# Shaping a minibinder for a Limnospira fructose-2,6-bisphosphatase

A lone arginine, set in a helix among hydrophobic side chains and exposed loops, marks this site on fructose-2,6-bisphosphatase from Limnospira. All structures and binding outcomes here are computed, and none comes from an experiment.

Target: MTQIWIRHGQCIANLQDKNYSFSSDEQDVLTEKGKAQANITALYIKNVFAPKTCLVSSTLTRAKQTSKIINNIVNESDNNLIVHEKLLIEKTNIESLADCAKRINIFLQKLNKNENYLIVTHGHVLQAIASIVLNLNARVSESLIFNNCGLTIIDNNQKLIALNSISHFSKDLLT

Starting binder, 78 residues: MSDRRGLSIRVVRENGRVVVFLNARDGDQVAIIFSFPGDDDDDDPDPPFDDEDFEQIAAVLAHFGVSSDEFREKLRRL

Backbone model:
């Protein structure tokens, strides 16, 4: 089972200062740059890894918009290949990274080991999967930074072979 | 001769933080980005992490073929 973990494309909240908040998830949509990031990432995945791969997405709007763009390119818009998963939503302030890692372990148990997966999620969830795979403490895990549409790849031997890879972007798309 | 091909690191102070980048030597950028709170005192900055943190960061870097000695040297030049 090969897993490609993807942080959602740039969203409106990513452009705001840290005191900004939305009244609803549906308002925090991808920027035009976020859409471009998702598009280029989808083309890279299609050309480098494989056509038609199971896609699992966080249920938050910014992740669903990212995964729809990726599914359209990688899976030729086959909606039977995309699943939305609440276990992949971003970590809240009341949830510890350890609690987040617990729900991510539950998610991992739901995966079919004979399948490959594209997984669209969020920055703190990526810290949680890194902590699981690399056996990191919370402080080191929370120091990890993940770019929008950066790629974290776990191979068929369950080895981390890429962590926040951005090699598919020009510098003007790095956020 | 333990120089491993494919990966290198940069350790920098940026925006009041200490940041570790991991870059591929063949021109493809594979970035592991660690960002730690830094001391704003440019004259006498302290390291951002303790010995346990160092060991775990070094273990991540060793997984990609970067030695703990290289990491320690880059921190010393910081």
């Amino acid at each position: 089972m090969t897993q490609i973990w993807i942080r959602h494309g740039q969203c409106i909240a990513n452009l705001q200062d840290k005191n900004y908040s939305f009244s609803s998830d549906e308002q925090d949509v991808l920027t035009e740059k976020g859409k471009a990031q998702a598009n280029i990432t989808a083309l890279y995945i299609k050309n480098v890894f494989a056509p038609k791969t199971c896609l699992v997405s966080s249920t938050l709007t910014r992740a669903k918009q990212t995964s729809k763009i990726i599914n359209n390119i990688v899976n030729e818009s086959d909606n039977n290949l995309i699943v939305h998963e609440k276990l992949l939503i971003e970590k809240t302030n009341i949830e510890s990274l350890a609690d987040c890692a617990k729900r991510i372990n539950i998610f991992l148990q739901k995966l079919n080991k004979n399948e490959n997966y594209l997984i669209v999620t969020h920055g703190h969830v990526l810290q949680a999967i890194a902590s699981i795979v690399l056996n990191l403490n919370a402080r080191v895990s929370e120091s990890l930074i993940f770019n929008n549409c950066g790629l974290t790849i776990i191979d068929n031997n369950q080895k981390l072979i890429a962590l926040n890879s951005i090699s598919h972007f020009s510098k003007d798309l790095l956020t | 001769m333990s120089d491993r091909r494919g990966l290198s690191i940069r350790v920098v102070r940026e925006n009041g933080r200490v940041v570790v980048f991991l870059n591929a030597r063949d021109g493809d950028q594979v970035a592991i980005i660690f960002s730690f709170p830094g001391d704003d005192d440019d004259d006498d900055p302290d390291p951002p992490f303790d010995d346990e943190d160092f060991e775990q960061i070094a273990a991540v870097l060793a997984h990609f073929g970067v030695s703990s000695d290289e990491f320690r040297e880059k921190l010393r030049r910081l």

Each mutant is compared with the template, the best design so far. Residues numbered above 100 are the target's; the rest are the binder's unless stated otherwise.

## 1. V60F

Does V60F help or harm binding?

Prediction: It harms binding greatly. Val60, in the binder's first helix, rests against the target's Leu134 and Leu136. With phenylalanine, no reliable bound arrangement emerges, perhaps because the ring cannot fit there.

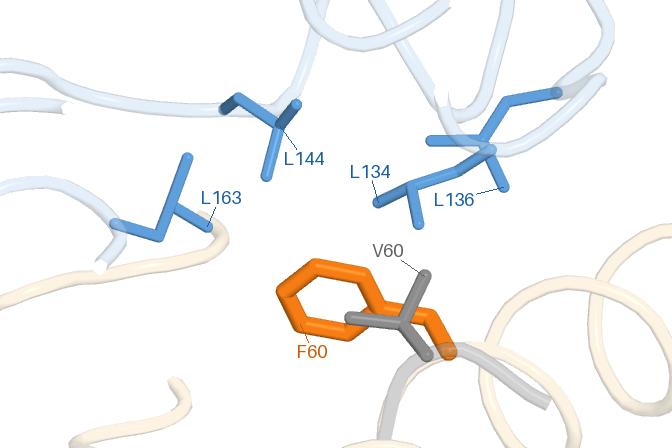
V60F near Leu134, Leu136, Leu144 and Leu163, with the old side chain gray, the new one orange and target residues blue. In every panel, a dashed line is a polar contact in that particular model; the text goes by what most predictions agree on, which may be fewer bonds.

## 2. I32Q

Does I32Q favour or disfavour binding?

Prediction: It favours binding. On the binder's third strand, Ile32 touches Leu163. Gln32 instead meets Ile145, and its backbone hydrogen-bonds to Asn164. Val30 gains backbone pairing with Ile166, and Phe49 reaches Arg139 and Val140, suggesting a better-seated binder. This mutant becomes the template.

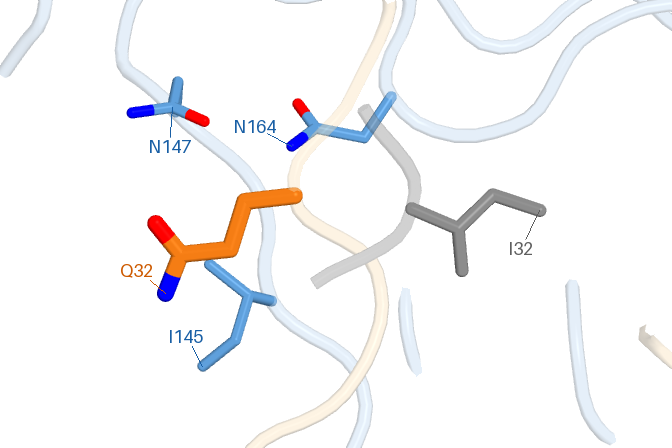
I32Q near Ile145, Asn147 and Asn164, with the old binder overlaid on the new pose.

## 3. I33L

Does I33L strengthen or weaken the complex?

Prediction: It strengthens it. Both strand residues pair with the backbone of Ile145 and touch Leu163, so the contacts do not explain the gain. Leucine's different branching may fit more comfortably. I33L is carried forward.

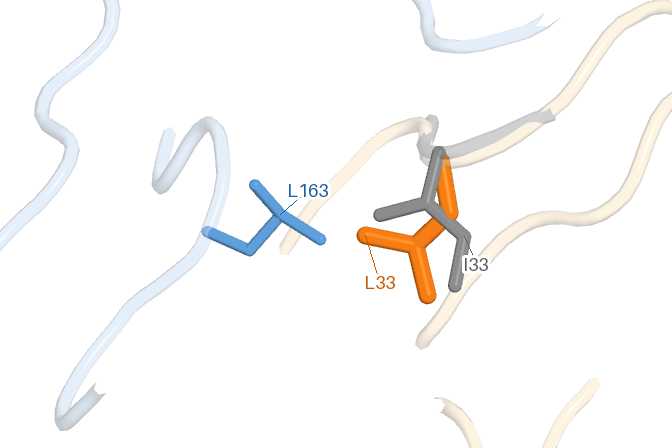
I33L beside Leu163.

## 4. S2P, R4F, Q29L and F36I

Could S2P, R4F, Q29L and F36I together cost the binder some grip?

Prediction: No, the grip tightens. In the N-terminal loop, Pro2 meets the target's Tyr44, Ile153, Ala162 and Ser165, where serine had no lasting contact. Phe4 replaces a positive charge near Lys159 with a ring against Ile161, Ala162, Leu163 and Ser165. Leu29 still touches Ile166, while Ile36 drops a marginal contact with Ser143.

Added hydrophobic contact and relieved repulsion are plausible reasons, though no single substitution can take the credit. All four enter the template.

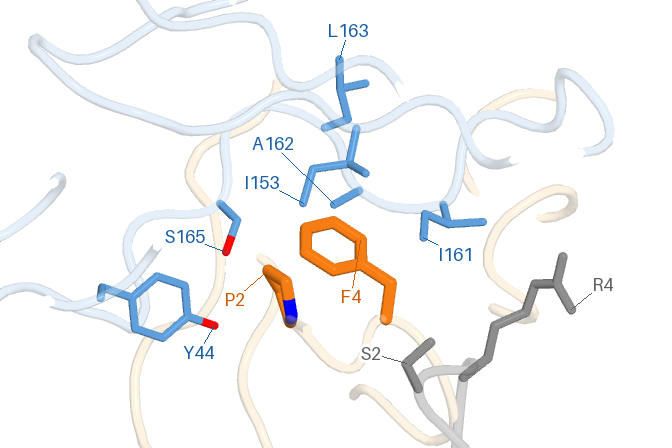
R4F and S2P near the target's Tyr44, Ile153, Ile161, Ala162, Leu163 and Ser165, with the old binder overlaid.

## 5. Q32M

Does Q32M strengthen the binder's hold?

Prediction: No, binding stays roughly where it was. Methionine keeps the Ile145 contact and the backbone bond to Asn164, and adds Ile166. Glutamine's amide thus seems dispensable, but the template retains Gln32.

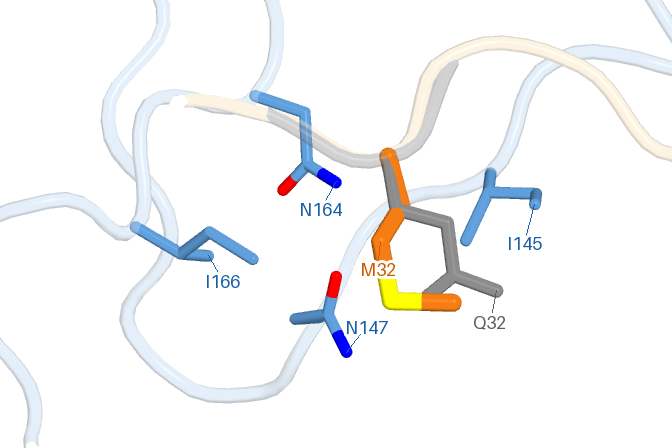
Q32M near Ile145, Asn147, Asn164 and Ile166.

## 6. F34R

Is it true that F34R would impair recognition of the target?

Prediction: True, and severely. Phe34, on the third strand, lies against Ser143 and Leu144. Arginine leaves Leu144, touches Ile145 and bonds to the backbone of Ser143, while Gln32 pairs with Ile145. The strand apparently slips, perhaps because a charge suits this greasy spot poorly.

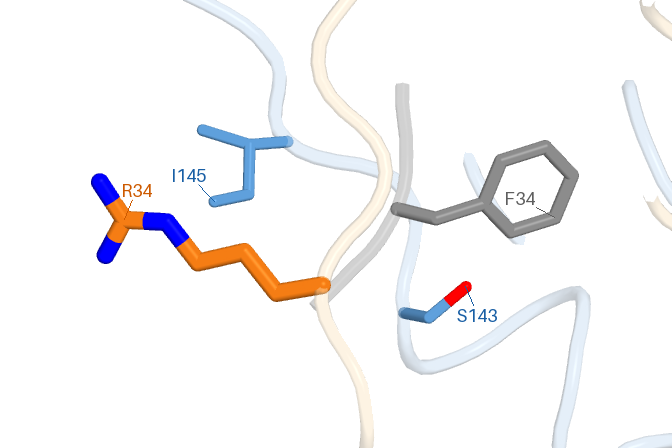
F34R near Ser143 and Ile145, with the old binder overlaid.

## 7. M1D, F34Y, F49W and H63E

Do M1D, F34Y, F49W and H63E help or harm binding?

Prediction: They harm it greatly. Tyr34 keeps phenylalanine's partners, but the other positions disengage. Asp1 leaves the target's Val48 and Ile153, Trp49 leaves Arg139, Val140 and Ser143, and Glu63 leaves Leu134, Lys159 and Leu160. A new salt bridge from Asp50 to Arg139 does not compensate, and the blame cannot be divided.

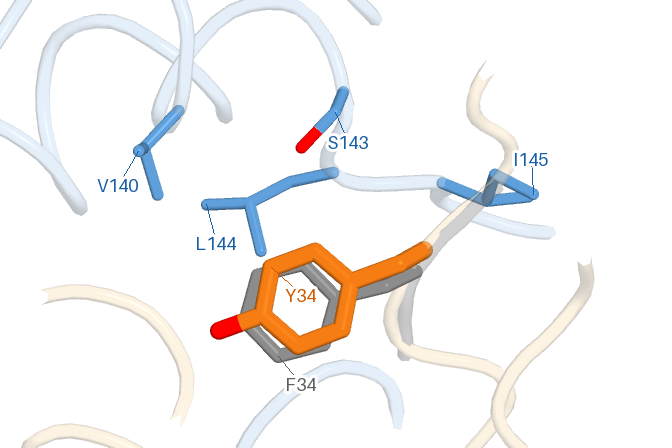
F34Y near Val140, Ser143, Leu144 and Ile145.

## 8. F4Q, Q32N, F34L and P48R

Do F4Q, Q32N, F34L and P48R favour or disfavour binding?

Prediction: They strongly disfavour it. Gln4 hydrogen-bonds to the backbones of Ile161 and Leu163, Asn32 adds a bond to Asn147, and Leu34 keeps its neighbours. Arg48, however, loses proline's backbone bond to Arg139, and Arg5 approaches the like-charged Lys159. Losing two aromatic rings may outweigh the new hydrogen bonds.

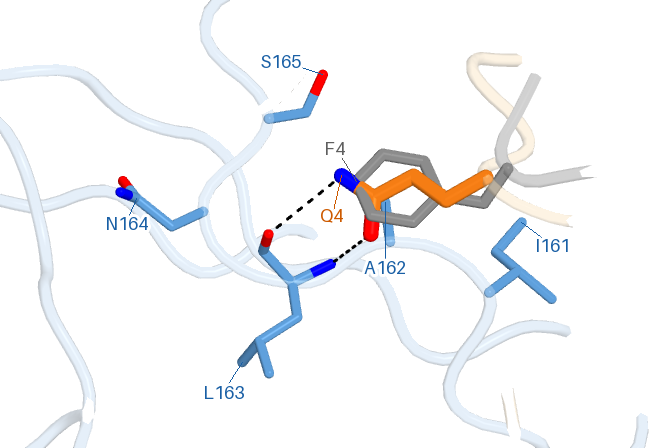
F4Q beside the target stretch from Ile161 to Ser165.

## 9. F4V, V30F, D53Q and Q56L

Do F4V, V30F, D53Q and Q56L strengthen or weaken the complex?

Prediction: They weaken it sharply, leaving no dependable pose. In the template's helix, Asp53 forms a salt bridge with Arg139, and both Asp53 and Gln56 hydrogen-bond to Asn137. Removing that charge and Gln56's amide could be costly, as could shrinking Phe4 or enlarging Val30, which pairs with Ile166 and Ser167.

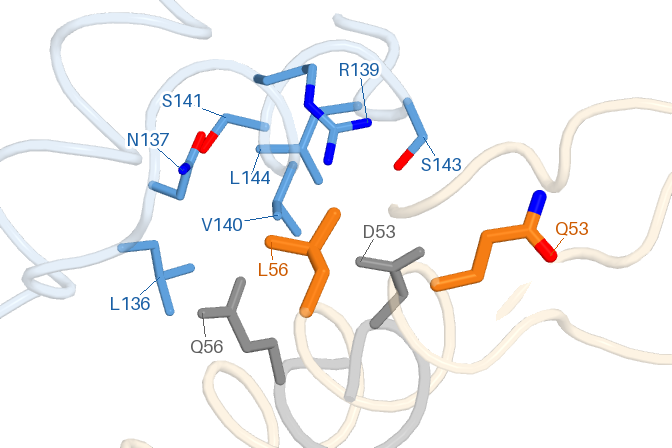
Q56L and D53Q near Leu136, Asn137, Arg139 and Val140.

## 10. F4W, S35Q, P48E and H63V

Could F4W, S35Q, P48E and H63V loosen the binder's grip?

Prediction: No, it stays about as before. Trp4 keeps phenylalanine's partners except Ile161, and Gln35 preserves backbone pairing with Ser143. Glu48 only grazes Arg139, and Val63 loses histidine's bond to Leu160. These positions seem tolerant, although opposing effects could cancel. The template stands.

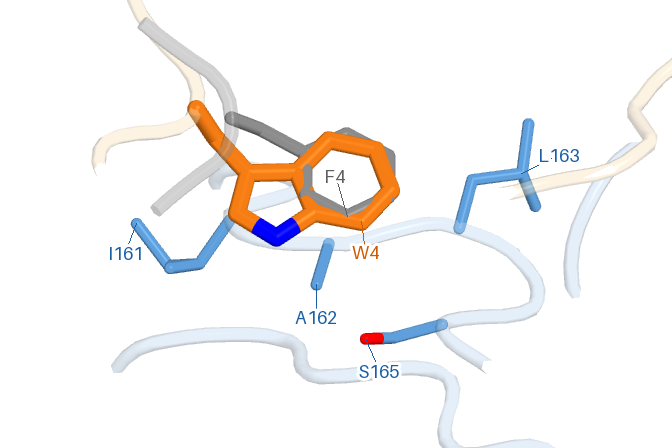
F4W near Ile161, Ala162, Leu163 and Ser165.

## 11. F64H

Does F64H strengthen the hold on the target?

Prediction: No, binding gets much weaker. From the helix, Phe64 covers Leu160, Ile161, Ala162 and Leu163. Histidine reaches only Leu163, and the N-terminus loses contacts too. The smaller, polar ring is probably a poor match for this hydrophobic stretch.

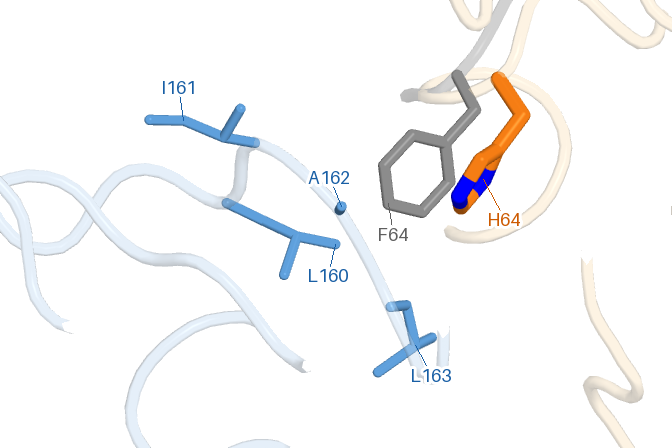
F64H beside Leu160, Ile161, Ala162 and Leu163.

## 12. L33F

Would L33F impair recognition?

Prediction: Yes, severely. Phe33 touches Leu144 but gives up Leu163 and the backbone pairing with Ile145, and the binder shifts on the target. A space that accepts isoleucine and leucine seems too tight for a ring.

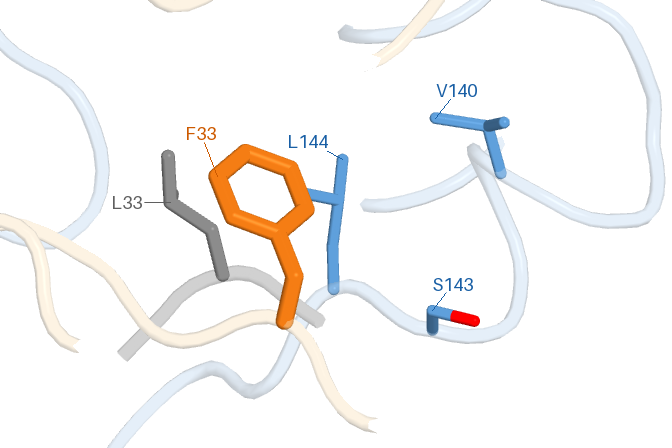
L33F near Val140, Ser143 and Leu144, with the old binder overlaid.

## 13. D53W

Does D53W help or harm binding?

Prediction: It harms binding. Tryptophan lies against Arg139, Val140 and Ser143 but forfeits aspartate's salt bridge and its bond to Asn137. Pro47 and Pro48 also lose their backbone bonds to Arg139. Although Asp50 picks up a salt bridge, bulk seems a poor replacement for this polar network.

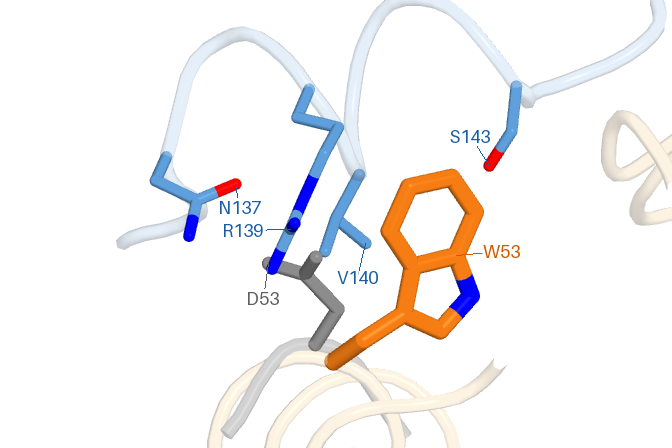
D53W near Asn137, Arg139, Val140 and Ser143.

## 14. F4R, Q32F, P48D and D53S

Do F4R, Q32F, P48D and D53S favour or disfavour binding?

Prediction: They disfavour it. Phe32 keeps glutamine's contacts. Ser53 still bonds to Asn137, while the salt bridge with Arg139 passes to Asp48. Arg4 abandons phenylalanine's patch and just brushes Leu160. The loosened N-terminus is a plausible cause, but it is not tested separately.

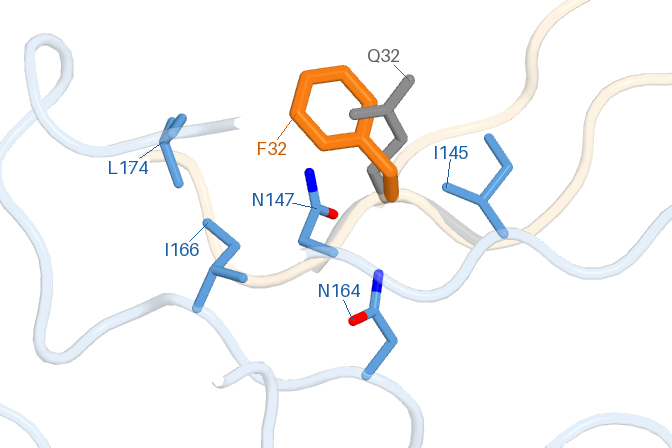
Q32F near Ile145, Asn147, Asn164 and Ile166.

## 15. V60A

Does V60A strengthen or weaken the complex?

Prediction: It does neither. Alanine loses Leu136 and hardly reaches Leu134. Taken with V60F, this suggests that avoiding bulk here matters more than filling the space. Val60 stays.

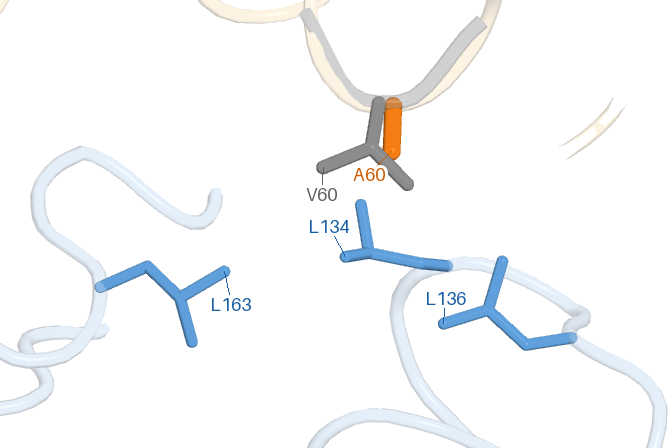
V60A near Leu134, Leu136 and Leu163.

## 16. S35A

Could S35A cost the binder some grip?

Prediction: No, the grip is essentially unchanged. Like serine and glutamine, alanine pairs with the backbone of Ser143 and touches Ile145, so this strand position probably works mainly through its main chain. Ser35 stays.

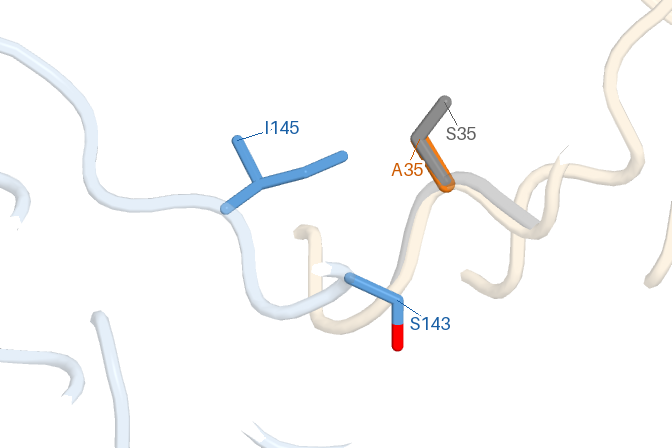
S35A beside Ser143 and Ile145.

## 17. L29W

Does L29W strengthen the binder's hold?

Prediction: No, binding gets weaker. In the loop before the third strand, tryptophan keeps Ile166 and adds Leu174. However, Val30 loses its backbone bond to Ser167, and Arg5 nears Lys159. The large ring may disturb the neighbouring pairing.

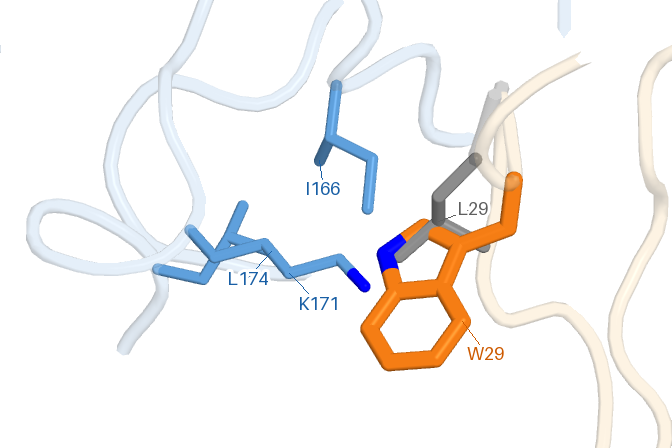
L29W near Ile166, Lys171 and Leu174.

## What this target wants

The best design is mutant 4, carrying S2P, R4F, Q29L, I32Q, I33L and F36I. It is predicted to bind far better than the starting binder, with a confidently modelled interface.

Final binder: MPDFRGLSIRVVRENGRVVVFLNARDGDLVAQLFSIPGDDDDDDPDPPFDDEDFEQIAAVLAHFGVSSDEFREKLRRL

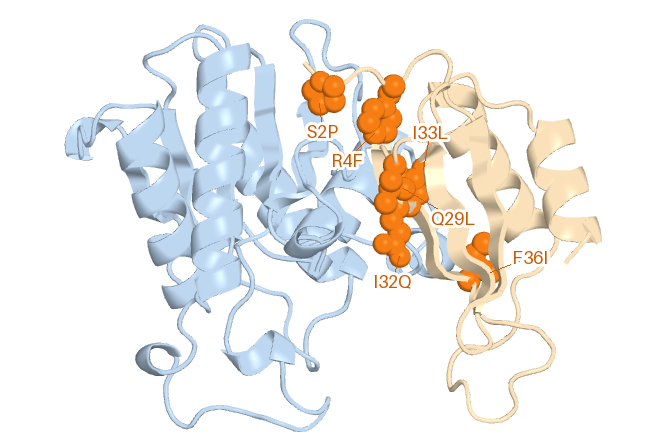
The final complex, with the target pale blue, the binder pale orange and side chains that differ from the start as orange spheres.

The predictions favour a binder strand whose backbone bonds to the target through positions 30, 32, 33 and 35. Glutamine or methionine suits 32, leucine suits 33, and the side chain at 35 seems to matter little.

They also favour phenylalanine at 34 and 64, against Leu144 and the stretch from Leu160 to Leu163. With less certainty, since these change only in groups, they favour Met1, Pro2 and an aromatic residue at 4. Around Asn137 and Arg139, the preferred arrangement is Asp53, supported by Gln56 and Phe49.

The models argue against large rings at 29, 33, 53 and 60, arginine at 34 and histidine at 64. Extra contacts bring no predicted benefit when they come at the expense of backbone pairing or the polar network around Arg139.